Side-chain swaps in a minibinder against a Synechococcus DUF1257 protein

The target was a DUF1257 domain-containing protein from an unclassified Synechococcus, and the sequence used may be just one domain of it. The site ran along a helix, with a strand near the N-terminus on one side and a strand near the C-terminus on the other.

Target sequence: MSHLSILPTALDDPERLQVVLQEQGYKVTRRTILFTLGSGHIPVEVLASKGSIRFGWRQLPGQQCLDLVTDLGHDAAHPFYQQLLSQIIRRYALHQAMTSIPGLQDQGYTVEAPQDFAVSR

Starting binder, 65 residues: MSEESLREALIKQIMKILLKNAERILEKLREEDDEELRELLAEILKNLAEVPKIVVKKPSSKSSS

The predicted pose of the binder on its target:
Amino acid sequence: MSHLSILPTALDDPERLQVVLQEQGYKVTRRTILFTLGSGHIPVEVLASKGSIRFGWRQLPGQQCLDLVTDLGHDAAHPFYQQLLSQIIRRYALHQAMTSIPGLQDQGYTVEAPQDFAVSR
Amino acid sequence: MSEESLREALIKQIMKILLKNAERILEKLREEDDEELRELLAEILKNLAEVPKIVVKKPSSKSSS
Repeated sequence: MSHLSILPTALDDPERLQVVLQEQGYKVTRRTILFTLGSGHIPVEVLASKGSIRFGWRQLPGQQCLDLVTDLGHDAAHPFYQQLLSQIIRRYALHQAMTSIPGLQDQGYTVEAPQDFAVSR
Repeated sequence: MSEESLREALIKQIMKILLKNAERILEKLREEDDEELRELLAEILKNLAEVPKIVVKKPSSKSSS
């Protein structure tokens, strides 16, 4: 049985998403195919993988934001899937905010986040 | 701009982005209830609670630990 989930996100920059994913240790492939267990091959703008876990984001024509594509029978069964996904979203938000605030990185300020990072893996 | 002002601007931007994602998850849940999405929403809300703990430090020696 195919259990494909499409979640609209507020992530609209595939290049930023790629940088964030790579910082978290994922291998990132752009403009590729997500292969599902049931049927269907889903074109995705960003595919991230690390070990047995993967995340795929699709960007439909005319759509600003990326959609997360999940094979629920496979991807969502991975332990910590939701925690890892939320960490990716959090890191994306941090990266976007840091690059949008004048003077923050240019003047060498550093940002320290709480222990949420220590729970990942 | 002071460290406090930078910190508050950073926090506002991060919360704005996380809240937008939470809103999209909520809209999806209203269309189609899903335990996995409820878990993701809970994780994002947990991250929102941690955002005010973010610290911005001046450029000096080993400020990162």

The binder laid two helices across this site and paired a short strand with target T110 to E112. Every structure and binding outcome here was computed, with nothing measured. All swaps were in the binder, and each mutant was built on and compared with the baseline, the best design up to that point.

The first mutant combined I14Y and L18W in the first helix, where I14 had rested on target A93, L94 and A97, and L18 on I89 and A93. The model suggested that the pair left affinity far lower than before. Y14 traded target A97 for R90, while W18 only grazed A93. The rings were probably too bulky for such closely fitted helices, though neither swap was tested alone.

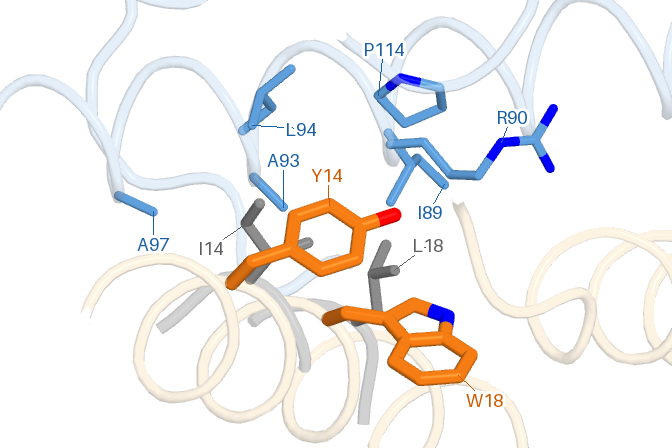
I14Y and L18W near target I89, R90, A93, L94 and A97, with old side chains gray, new ones orange and target residues blue. Only one of the repeated predictions is pictured each time, with dashes for its possible hydrogen bonds; the text counts only contacts that most of the models share.

L40M changed a second-helix leucine that sat against target Q82, L85 and S86. It was expected to weaken binding greatly. M40 kept L85 and S86 but let go of Q82, and binder K28 came off target L7. A flexible, unbranched methionine may have filled this spot less well than leucine.

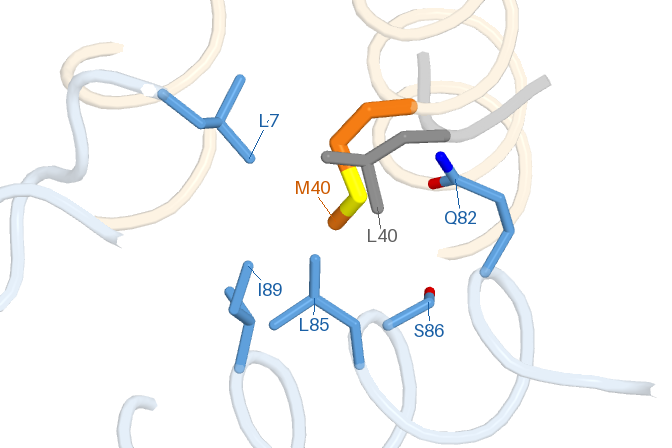
L40M with target L7, Q82, L85, S86 and I89.

E3G and P59L altered opposite ends of the binder, where E3 touched target Y109 and P59 touched G108 and Y109. Together they were predicted to hinder binding severely. The mutant could not be placed reliably, so contacts offered no explanation, although both swaps would tend to loosen the backbone.

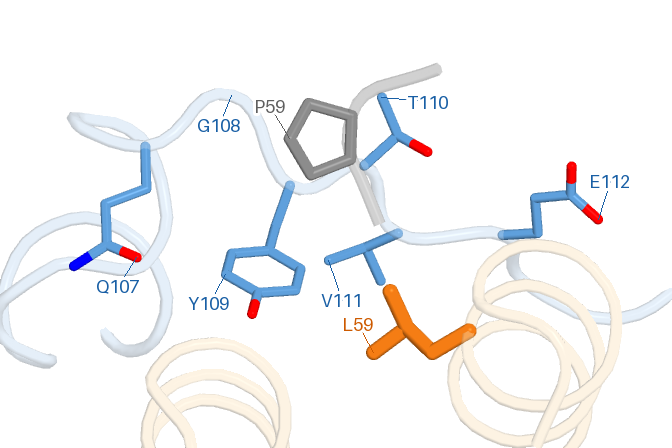
P59L, laid onto the earlier design's pose, beside target Q107 to E112.

N47D replaced a second-helix asparagine that hydrogen-bonded to the side chain and backbone of target S86 and leaned on R90. Computed binding strength seemed higher than for the baseline. D47 gave up those hydrogen bonds, formed a salt bridge with R90 and touched F117. Adding a complementary charge at almost the same size probably paid for the loss. This mutant became the baseline.

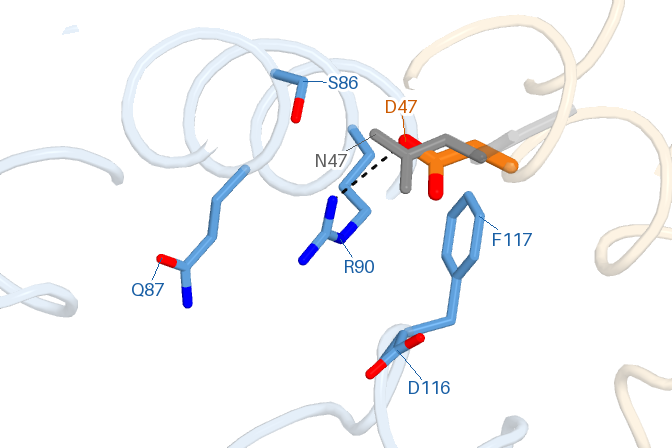
N47D with target S86, R90 and F117.

I14L came with K57E. I14 lay on target A93, L94 and A97, while K57, in the binder's strand, made a backbone hydrogen bond with T110 and a salt bridge with E112. Predicted binding to the target was diminished. L14 kept its partners and added F117, whereas E57 held the backbone bond but put a negative charge beside E112. Repulsion was the likelier cause, though the swaps were not separated.

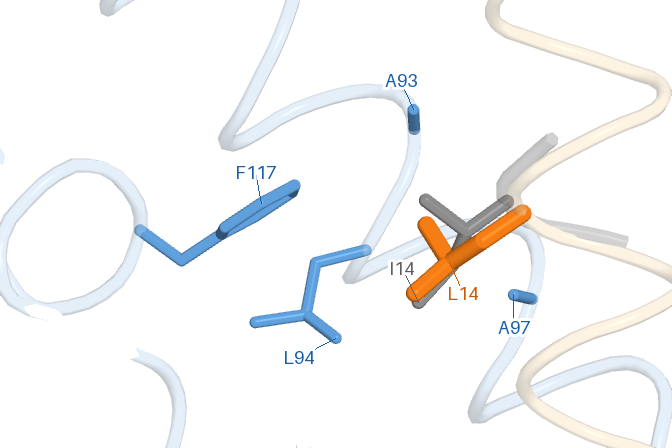
I14L with target A93, L94, A97 and F117.

L40M was then tried with D47 present, the leucine again starting against target Q82, L85 and S86. The modelled interaction lost a great deal of strength against the baseline. M40 now lay on target L7 and L85, and binder N21 left target I89, as it had with this swap before. The repeat suggested that leucine's shape helped seat both helices.

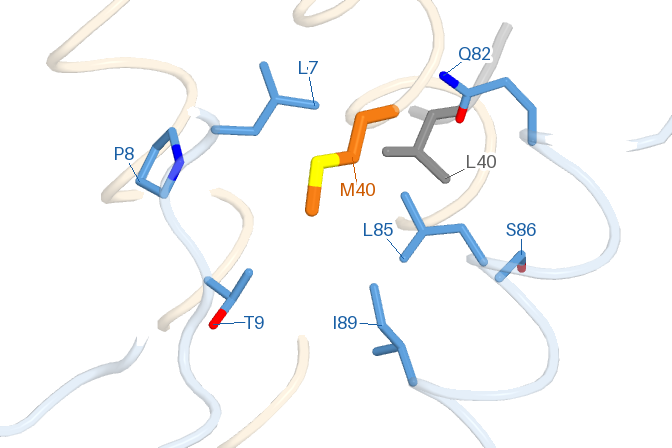
L40M with target L7, Q82, L85, S86 and I89.

L6A and L18F changed leucines that touched target L104 and Y109, and I89, R90 and A93, respectively. The model put affinity far lower than before. A6 no longer reached L104. F18 added F117, but binder I14 came away from target A97 and binder N21 from I89. Lost hydrophobic cover at position 6, crowding at 18, or both could have been responsible.

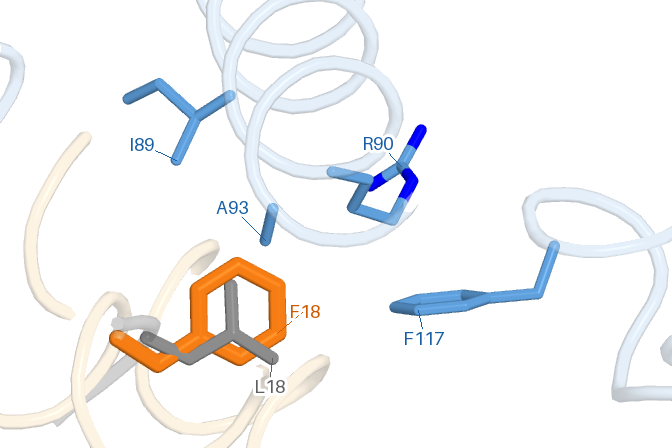
L18F with target I89, R90, A93 and F117.

M1Y was paired with I54N. M1 only brushed target Y109, and I54, in the loop before the binder's strand, rested on A113. The pair was expected to weaken binding greatly. Y1 found no lasting partner, N54 hydrogen-bonded to the backbone of target E112, and binder L6 slid from target L104 and Y109 to Q107. Losing the hydrophobic side chain at 54 may have unsettled the pose.

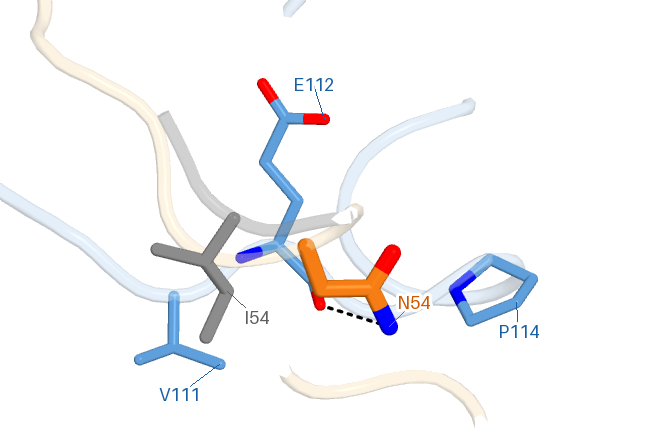
I54N near target V111, E112 and P114, with the old binder laid onto the new pose.

I54E changed that same isoleucine on target A113, this time alone. It was predicted to hinder binding severely. E54 gained a salt bridge with target R90 and a backbone bond with E112, but binder L10 lost target V111 and binder K53 lost P114. As with asparagine, new polar bonds apparently could not replace the isoleucine's packing.

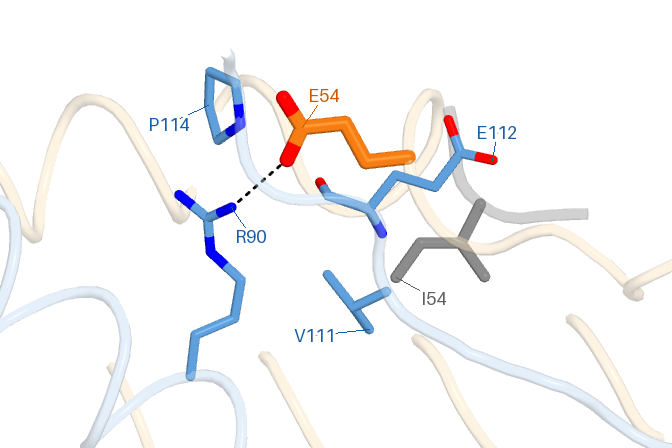
I54E near target R90, V111, E112 and P114, with the old binder laid onto the new pose.

N21W replaced a first-helix asparagine that hydrogen-bonded to the backbone of target A10 and touched A10 and I89. Computed binding strength seemed far below the baseline's. W21 spread across target L7, T9, L85 and I89, but the hydrogen bond disappeared and binder L18 lifted off target R90 and A93. The ring probably wedged the helices apart while removing a well-placed polar anchor.

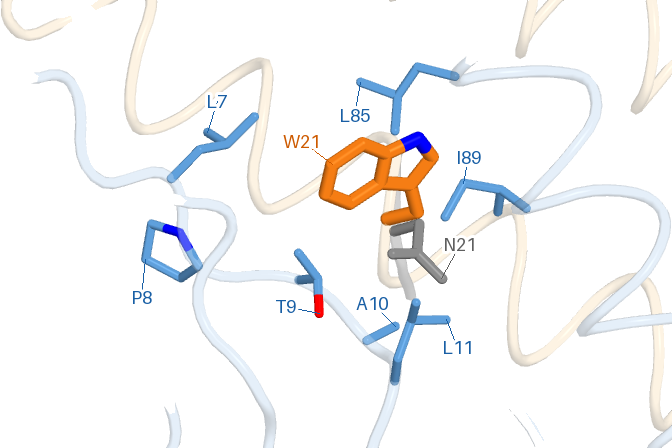
N21W with target L7, T9, A10, L85 and I89.

E39D and V56L changed a second-helix residue on target Q82 and a strand residue on Y109. Predicted binding was essentially preserved. Both new side chains kept their partners, presumably because each retained its chemical character. The swaps were not carried forward.

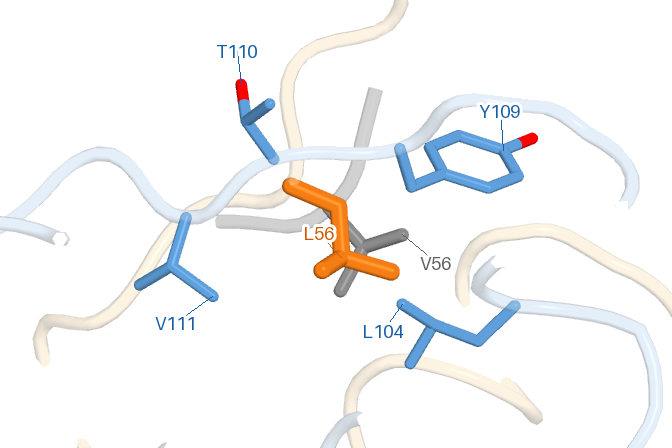
V56L with target L104, Y109, T110 and V111.

D47E lengthened the acid that paired with target R90 and touched F117. The modelled interaction lost much of its strength against the baseline. E47 still made the salt bridge, but it touched S86 instead of F117, and binder I14 lost target A97. Charge alone was apparently not enough, and the shorter aspartate probably allowed pairing without shifting the helices.

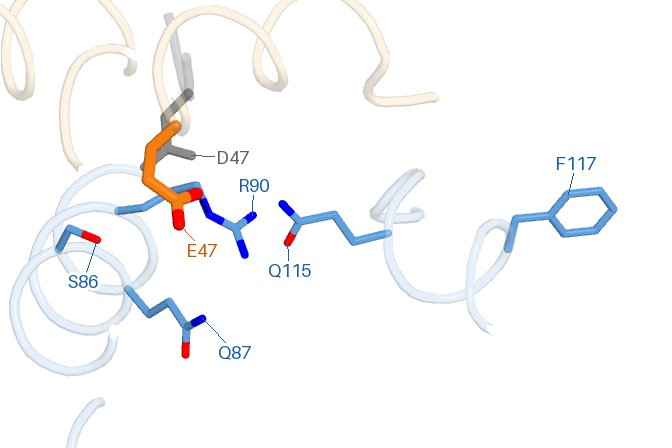
D47E with target S86, R90 and F117.

I14V accompanied E43I. I14 contacted target A93, L94 and A97, and E43, in the second helix, contacted Q83 and S86. The model left affinity about where it was. V14 fell short of A97, while I43 added Q82. Either both swaps were tolerated or their effects cancelled, and neither was kept.

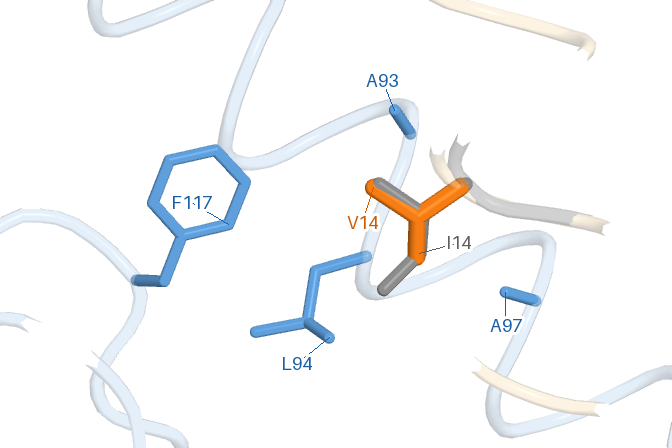
I14V with target A93, L94, A97 and F117.

Q13I and E36G changed a first-helix residue on target A97 and a second-helix residue on Q82. They were expected to weaken binding greatly. No dependable pose emerged, so the cause stayed open, though glycine could have destabilized the second helix.

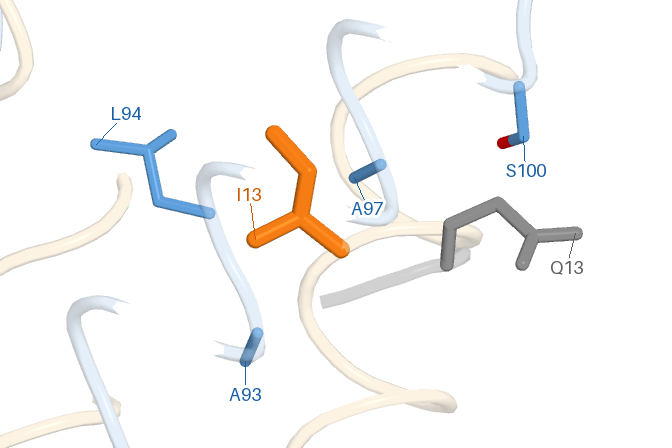
Q13I, laid onto the earlier design's pose, near target A93, L94, A97 and S100.

Q13N was combined with V55T. Q13 lay on target A97, and V55 made a backbone hydrogen bond with E112. For this binder, the pair was predicted to be roughly neutral. N13 stayed on A97 and added a hydrogen bond to S100, while T55 kept the strand pairing, as might be expected of another beta-branched residue. The baseline stayed unchanged.

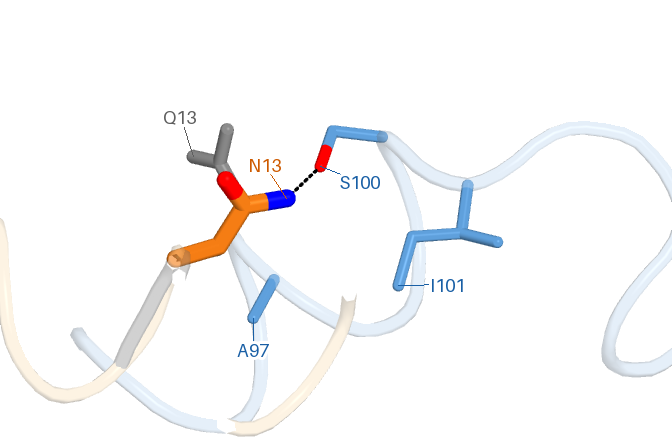
Q13N with target A97, S100 and I101.

E36N was also tried with V55T, starting from E36 against target Q82 and V55 backbone-bonded to E112. Computed binding strength seemed higher than for the baseline. N36 only skimmed target A76 and Q82, and T55 kept the same backbone bond, so the contacts did not explain the gain. The earlier neutral result with V55T hinted at a role for E36N, but neither was tested alone. Both were kept.

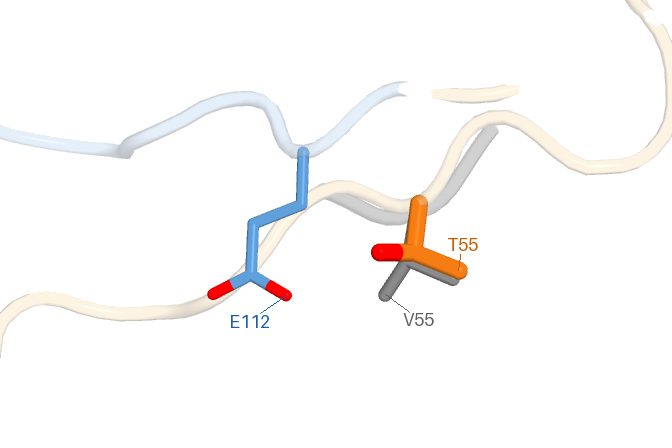
V55T with target E112.

That mutant was the best design overall, carrying E36N, N47D and V55T, and it was predicted with a confident interface and better binding than the start.

Final binder: MSEESLREALIKQIMKILLKNAERILEKLREEDDENLRELLAEILKDLAEVPKITVKKPSSKSSS

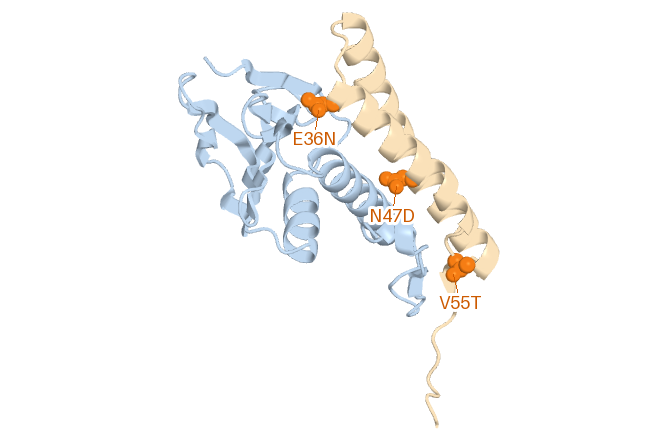
The whole final complex, with the target pale blue, the binder pale orange and the side chains that differ from the start as orange spheres.

Taken together, the predictions favored modest aliphatic side chains at binder positions 10, 14 and 18 along target I89 to I101, with L6 covering target L104 and Y109. They favored leucine at 40 against target Q82 to S86, and isoleucine at 54 beside A113. Among polar contacts, they favored asparagine at 21 for the backbone of target A10, aspartate at 47 for R90, and a paired strand from 55 to 57, probably with a positive charge at 57 facing E112. Positions 39, 43 and 56 appeared more forgiving.

The predictions disfavored tryptophan at 21, methionine at 40, glutamate at 47 and polar residues at 54. On the weaker evidence of paired swaps, they also argued against aromatics at 14 and 18, an acid at 57 and glycine in the helices. An added hydrogen bond or salt bridge tended not to help when the surrounding packing was disturbed.